# A nanobody against a bacterial transposon-transfer assisting protein

Target, transposon-transfer assisting protein: MNIRFTIEEENIIAIYAEDSRETTLENILAAMPYMDEDMRQLAAAAVKKLQAMTDSEFSEREFILTDEE

Starting nanobody, numbered sequentially: EVQLLESGGGLVQPGGSLRLSCAASGFLFRFFFMSWVRQAPGKGPEWVSGIGGGGGSTYYADSVKGRFTISRDNSKNTLYLQMNSLRAEDTAVYYCARGKIEPSLEGVDYRGQGTLVTVSS

A model of the two together, with the target as the first chain:
């Protein structure tokens, strides 16, 4: 499956990213109870996509923060 | 570069009010949980209040509930703390703080220089 992320999904992953996919998932999931509804929906979409990818695919991806102007 | 610049501190009498501001730059402000942390002279830091990225989820330490109101304006990248019914024990340097995960001191990864609030008769 070819997993594509939106700019907003990449931003949220980049903010919480660590060395591994599992640690990144743990960070996002731990933060979700404190997010507002809109941010939580975005995080859930990112989590679903991260869960669908392999550790290899994750390590090959670069998640770059895109500044908002 | 992450910058957090606090302002609005000063001298106020007990029972008075003060509004603190924090100008944020160098990061995607709306994505971050933001907090106020204070440090009284000779004491350790104390987490005061926190707010989720969208501004709808707010949290307060028991010592300030009902007296302080945290808010944010994401269009201006600014965090606020409205402090009412101030007491002498609220005297401290107040820091704007960026966090990622939970509303706690452990979650803070950046803080500003602070703004001094003195509550004195």
């Amino acid at each position: 499956m070819n997993i594509r992320f939106t700019i907003e999904e990449e931003n949220i992953i980049a903010i919480y990213a660590e060395d591994s996919r599992e640690t990144t998932l743990e960070n996002i999931l731990a933060a979700m109870p404190y997010m507002d509804e809109d941010m939580r929906q975005l995080a859930a979409a990112a989590v679903k996509k991260l869960q669908a990818m392999t550790d290899s695919e994750f390590s090959e991806r670069e998640f770059i923060l895109t500044d908002e102007e | 570069e992450v910058q957090l610049l606090e302002s609005g501190g000063g001298l106020v009498q007990p029972g008075g009010s003060l509004r603190l501001s924090c100008a944020a730059s160098g990061f995607l402000f709306r994505f971050f949980f933001m907090s106020w942390v204070r440090q009284a002279p000779g004491k350790g830091p104390e987490w005061v209040s926190g707010i989720g990225g969208g501004g709808g989820s707010t949290y307060y330490a028991d010592s300030v509930k009902g007296r302080f109101t945290i808010s944010r304006d994401n269009s201006k990248n600014t965090l606020y703390l409205q402090m009412n019914s101030l007491r002498a024990e609220d005297t401290a340097v107040y820091y704007c703080a960026r966090g990622k995960i939970e509303p706690s001191l452990e979650g803070v990864d950046y803080r500003g220089q602070g703004t001094l609030v003195t509550v004195s008769s």

All structures and binding outcomes here are computed predictions, and none has been measured.

## CDR2 and CDR1

Is G56I, at a CDR2 glycine with no reliably modelled contacts, predicted to bind more strongly than the starting sequence? No, more weakly. Neither version docks convincingly, so contacts cannot explain the difference.

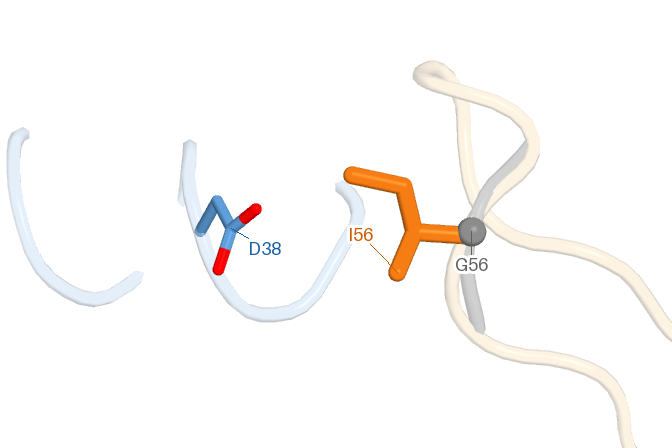
G56I near target Asp38, with the old binder overlaid on the new pose; old side chains are gray, new ones orange and target residues blue. Only one of the repeated predictions is pictured each time, with dashes for its possible hydrogen bonds; the description keeps to bonds found in a majority of the models.

Binder Phe31 in CDR1 also lacks dependable contacts. Is F31Y a gain-of-affinity edit? Yes, predicted affinity improves, and this design becomes the parent sequence. Tyr31 hydrogen-bonds to target Asn11 and packs against Asn11, Ile12, Ile15 and Met39. Its hydroxyl probably anchors the ring on this largely nonpolar patch.

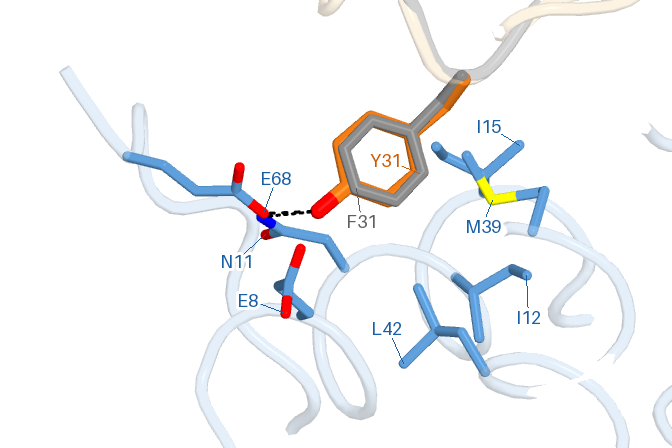
F31Y among target Asn11, Ile12, Ile15 and Met39.

## Contacts across the three loops

In CDR3, Pro103 rests against target Tyr34. Would P103S be a step backward? Yes, predicted binding worsens sharply. No reliable complex emerges, perhaps because serine offers neither proline's rigidity nor its nonpolar ring.

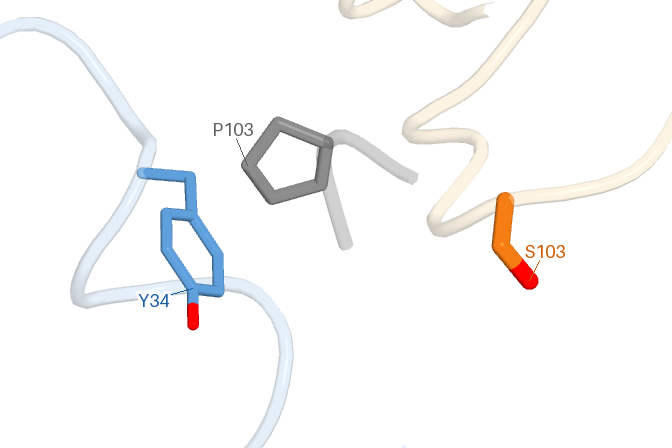
P103S overlaid on the parent pose beside target Tyr34.

Y31L replaces the binder tyrosine that bonds to target Asn11 and covers the neighbouring nonpolar patch. Does it bring stronger binding? No, modelled binding weakens greatly. Docking becomes uncertain, suggesting that hydrophobicity alone is insufficient here.

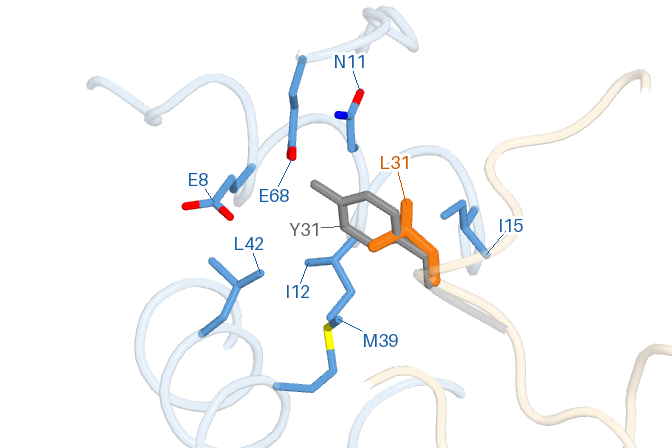
Y31L overlaid on the parent pose near target Asn11, Ile12, Ile15 and Met39.

Binder Phe32 lies against target Ile15, while binder Gly52 grazes target Tyr34. Can F32L/G52Y out-bind the parent sequence? No, it is predicted to fall far short, with no dependable placement. Lost packing at 32 or crowding at 52 could be responsible, but this design cannot separate them.

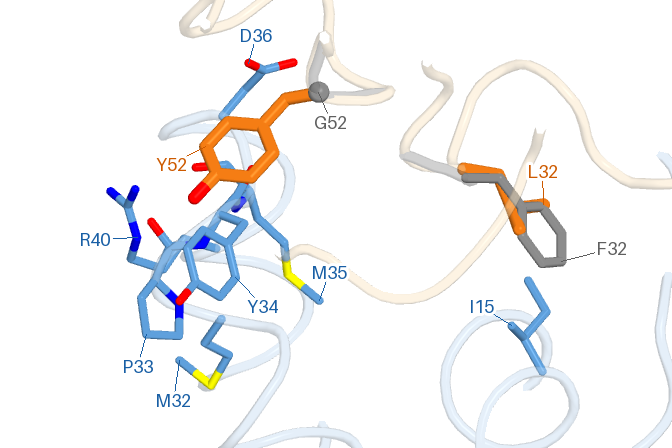
F32L/G52Y overlaid on the parent pose near target Ile15, Tyr34 and Asp36.

The backbone of CDR2 Gly55 hydrogen-bonds to target Asp36. Does G55R improve affinity? No, predicted affinity drops steeply, and the pose is unresolved. Although arginine complements the nearby acids in charge, the loop may need glycine's conformational freedom.

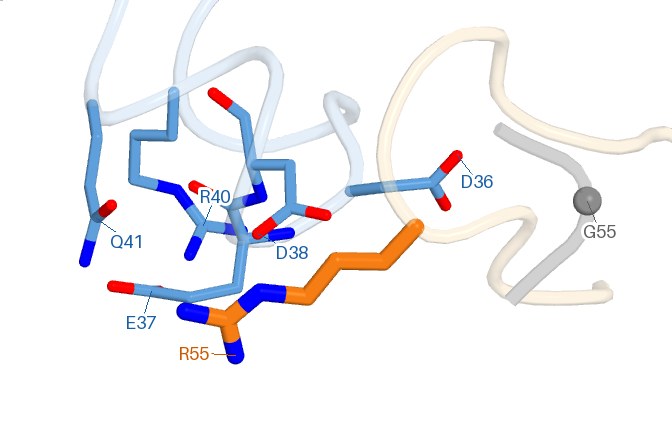
G55R overlaid on the parent pose near target Asp36, Glu37 and Asp38.

## CDR3 and the target helices

Binder Lys100 packs against target Ile15, bonds to its backbone, and makes a backbone hydrogen bond with target Tyr16. Is K100P a stronger binder than the parent sequence? No, it is predicted to be much weaker, without convincing docking. Proline lacks both the long side chain and a backbone NH, and either loss could matter.

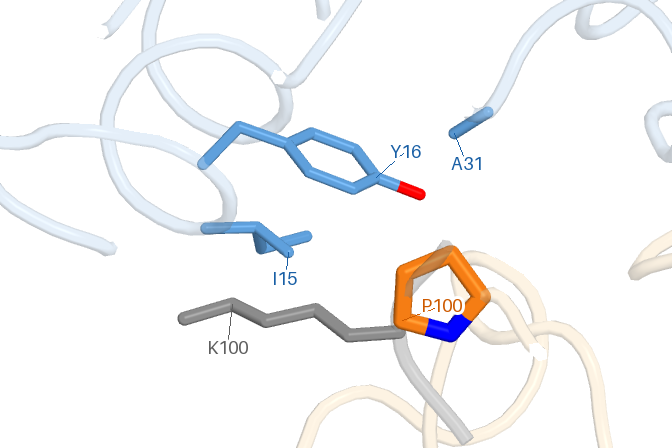
K100P beside target Ile15, Tyr16 and Ala31.

K100E/P103W changes that same lysine and the proline touching target Tyr34. Does the pair gain affinity? No, it greatly reduces computed affinity and leaves no trustworthy pose. Glutamate may be repelled by this acidic target, or tryptophan may be too bulky; neither edit is tested alone.

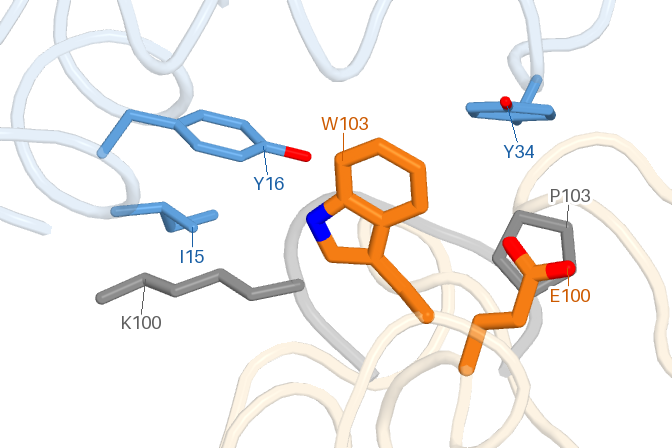
K100E/P103W overlaid on the parent pose near target Ile15, Tyr16 and Tyr34.

Would P103L, which exchanges the proline against target Tyr34 for another nonpolar residue, set the binder back? Yes, predicted binding becomes far worse and the placement uncertain. Together with the serine result, this suggests that proline's shape or backbone constraint matters beyond its hydrophobicity.

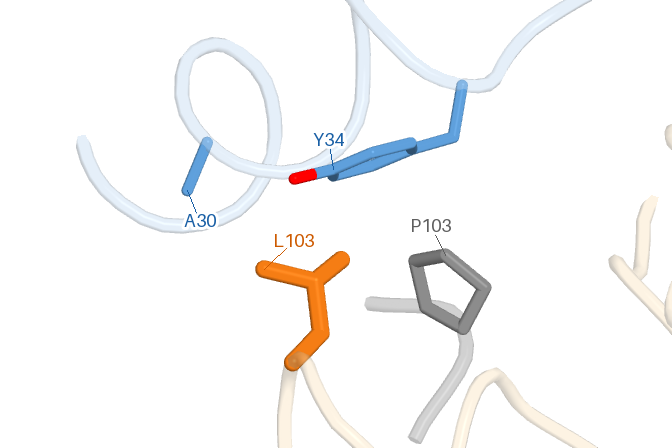
P103L overlaid on the parent pose beside target Ala30 and Tyr34.

Binder Ile101 nestles against target Asn27, Ala30 and Ala31. Does I101M strengthen binding? No, modelled binding weakens severely, with no well-defined complex. A compact, branched side chain probably fits this helical surface better than flexible methionine.

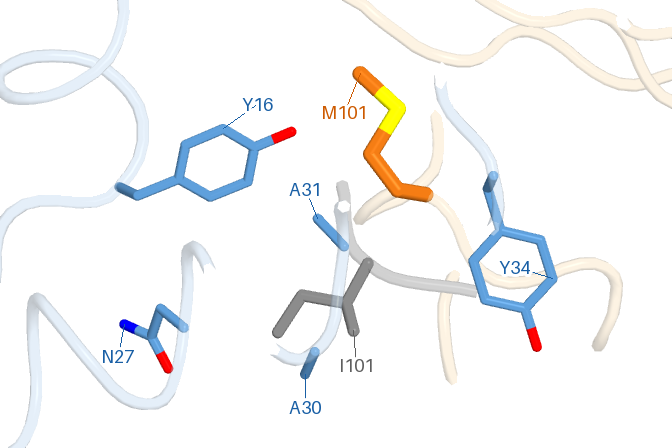
I101M beside target Asn27, Ala30 and Ala31.

## The surfaces around target Ile15 and Asp36

Y31T puts threonine in place of the ring contacting target Asn11, Ile12, Ile15 and Met39. Can it out-bind the parent sequence? No, it falls far short in the prediction and cannot be placed reliably. Threonine keeps a hydroxyl but probably lacks the necessary reach and packing surface.

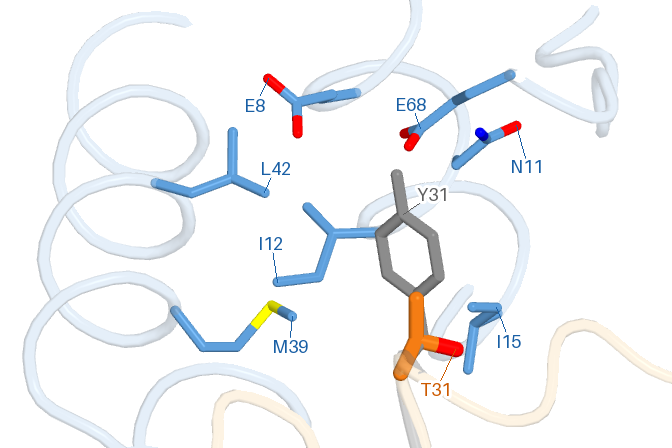
Y31T overlaid on the parent pose near target Asn11, Ile12, Ile15 and Met39.

CDR2 Gly53 only brushes target Asp36. Does G53Y improve affinity? No, predicted affinity drops. Tyr53 hydrogen-bonds to target Tyr16, packs against Tyr16, Ala31, Tyr34 and Met35, and forms backbone bonds with Tyr34 and Asp36. However, binder Gly54 and Gly55 lose their bonds to target Asp36, and binder Tyr31 loses its bond to target Asn11. Accommodating the ring apparently costs more than its contacts return.

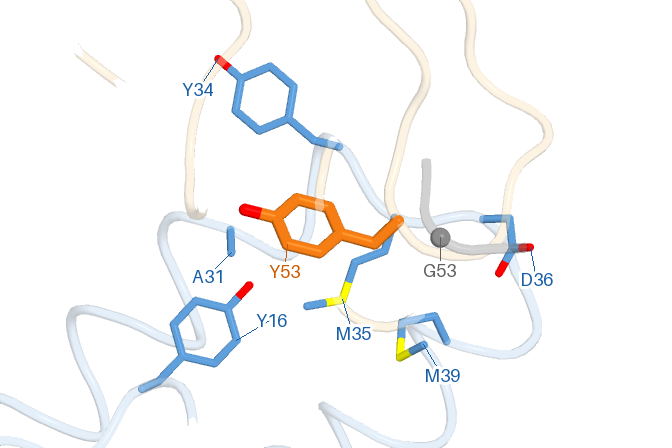
G53Y among target Tyr16, Ala31, Tyr34, Met35 and Asp36.

Is Y31Q, replacing the tyrosine bonded to target Asn11, stronger than the parent sequence? No, its predicted binding is much weaker, and its docking doubtful. Glutamine can form hydrogen bonds but presumably cannot replace the aromatic packing.

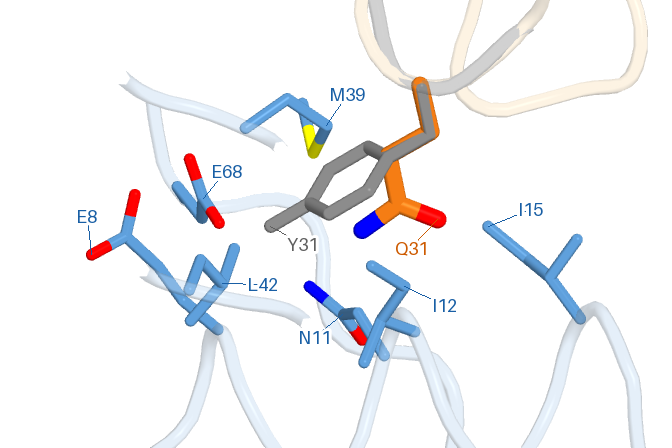
Y31Q overlaid on the parent pose near target Asn11, Ile12, Ile15 and Met39.

Binder Gly52 makes only glancing contact with target Tyr34. Is G52S a gain-of-affinity edit? Yes, computed affinity improves, and the edit is kept. Ser52 hydrogen-bonds to target Asp36, while binder Gly55 gives up its backbone bond there. A short hydroxyl side chain may be the better-placed partner for the carboxylate.

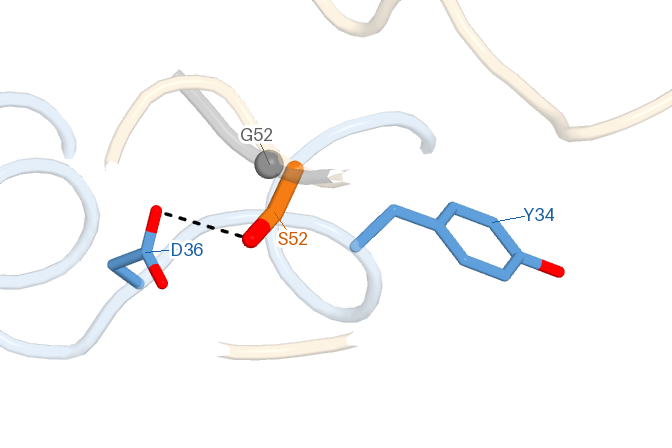
G52S beside target Tyr34 and Asp36.

CDR1 Phe32 leans on target Ile15. Would F32Y be a step backward? No, it is a predicted step forward and joins the parent sequence. Tyr32 packs against the same residue, so the contacts do not explain the gain.

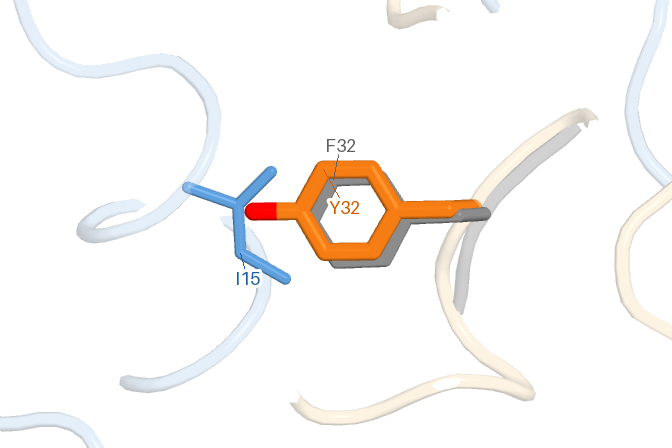
F32Y beside target Ile15.

Binder Phe33 packs against target Tyr34, and the backbone of binder Gly56 bonds to target Asp36. Does F33W/G56S bring stronger binding? Yes, modelled binding strengthens, and both edits are carried forward. Ser56 keeps the backbone bond and adds a side-chain bond to Asp36, while Trp33 has no consistent target contact.

Elsewhere, binder Gly53 gains a backbone bond to target Asp36, and binder Tyr31 gains packing and a hydrogen bond with target Glu68. Binder Leu28 and Tyr59 lose their packing against target Asp67 and Tyr34, respectively. Extra bonding around Asp36 plausibly helps, but neither edit can be credited alone.

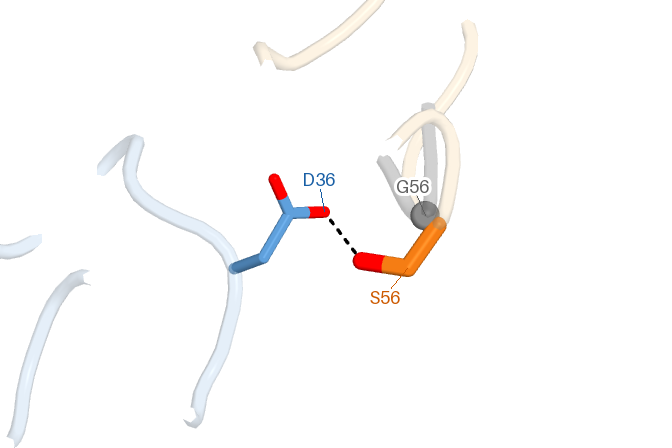
G56S beside target Asp36.

Binder Tyr31 now contacts target Asn11, Ile12, Ile15, Met39 and Glu68, while CDR2 Tyr59 scarcely reaches target Tyr34. Can Y31V/Y59F out-bind the parent sequence? No, it is predicted to fall far short, with no credible pose. Earlier replacements make position 31 the likelier cause, though Y59F may contribute.

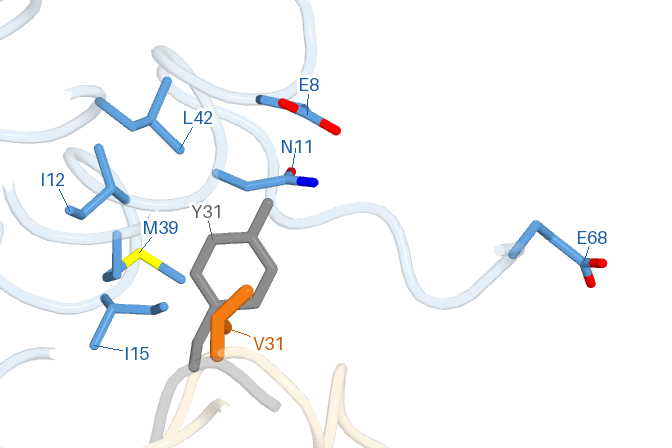
Y31V among target Asn11, Ile12, Ile15, Met39 and Glu68.

Binder Ser52 hydrogen-bonds to target Asp36. Does S52H improve affinity? No, expected affinity drops. His52 instead packs against target Tyr34, Met35 and Met39. Binder Ser57 gains hydrogen bonds and packing with target Asp36, while binder Gly53 loses its bond there. The larger residue seems to shift CDR2 into a less favorable arrangement.

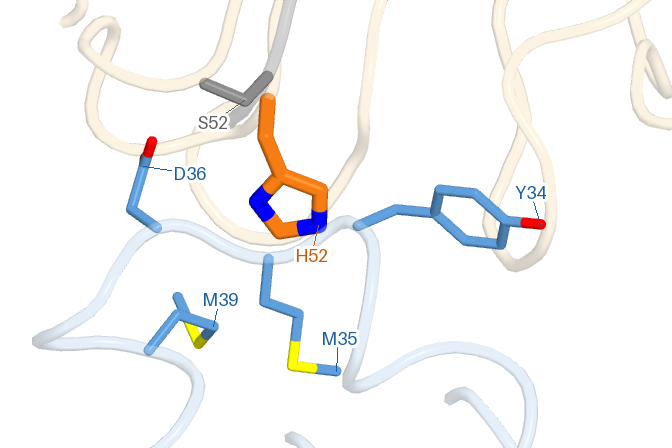
S52H among target Tyr34, Met35, Asp36 and Met39.

## The whole interface

The best design, F31Y/F32Y/F33W/G52S/G56S, has a confidently modelled interface and is predicted to bind far better than the start.

Its sequence: EVQLLESGGGLVQPGGSLRLSCAASGFLFRYYWMSWVRQAPGKGPEWVSGISGGGSSTYYADSVKGRFTISRDNSKNTLYLQMNSLRAEDTAVYYCARGKIEPSLEGVDYRGQGTLVTVSS

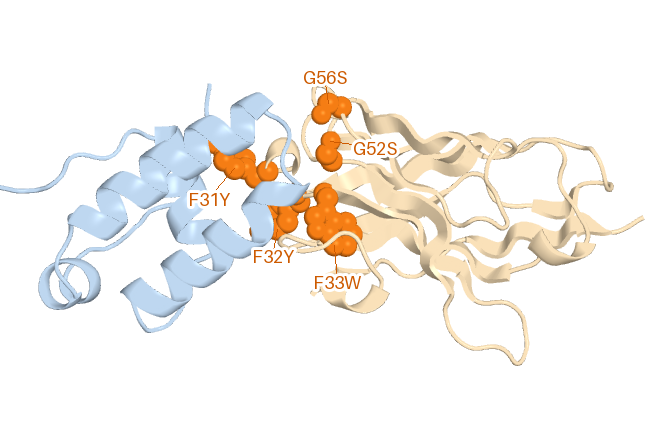
The final complex, with the target pale blue, the binder pale orange and side chains that differ from the start as orange spheres.

In CDR1, the predictions favor tyrosine at 31, combining a ring for target Ile12, Ile15 and Met39 with a hydroxyl for a polar neighbour. They also favor tyrosine at 32, against target Ile15. Alongside, binder Leu28 touches target Asn11, and binder Arg30 forms salt bridges with target Glu8 and Glu68.

In CDR2, they favor small residues that surround target Asp36 with hydrogen bonds: serine at 52, glycines at 53 and 54, and serine at 56, the last tested only together with binder Trp33.

In CDR3, they favor keeping Lys100 against target Ile15 and Tyr16, branched Ile101 against target Asn27, Ala30 and Ala31, and Pro103, which joins binder Glu102 against target Tyr34.

The predictions disfavor nonaromatic replacements at binder position 31, bulky residues at 52, 53, 55 or 56, and the tested changes to CDR3. Added contacts are no guarantee of better predicted binding when they displace existing hydrogen bonds.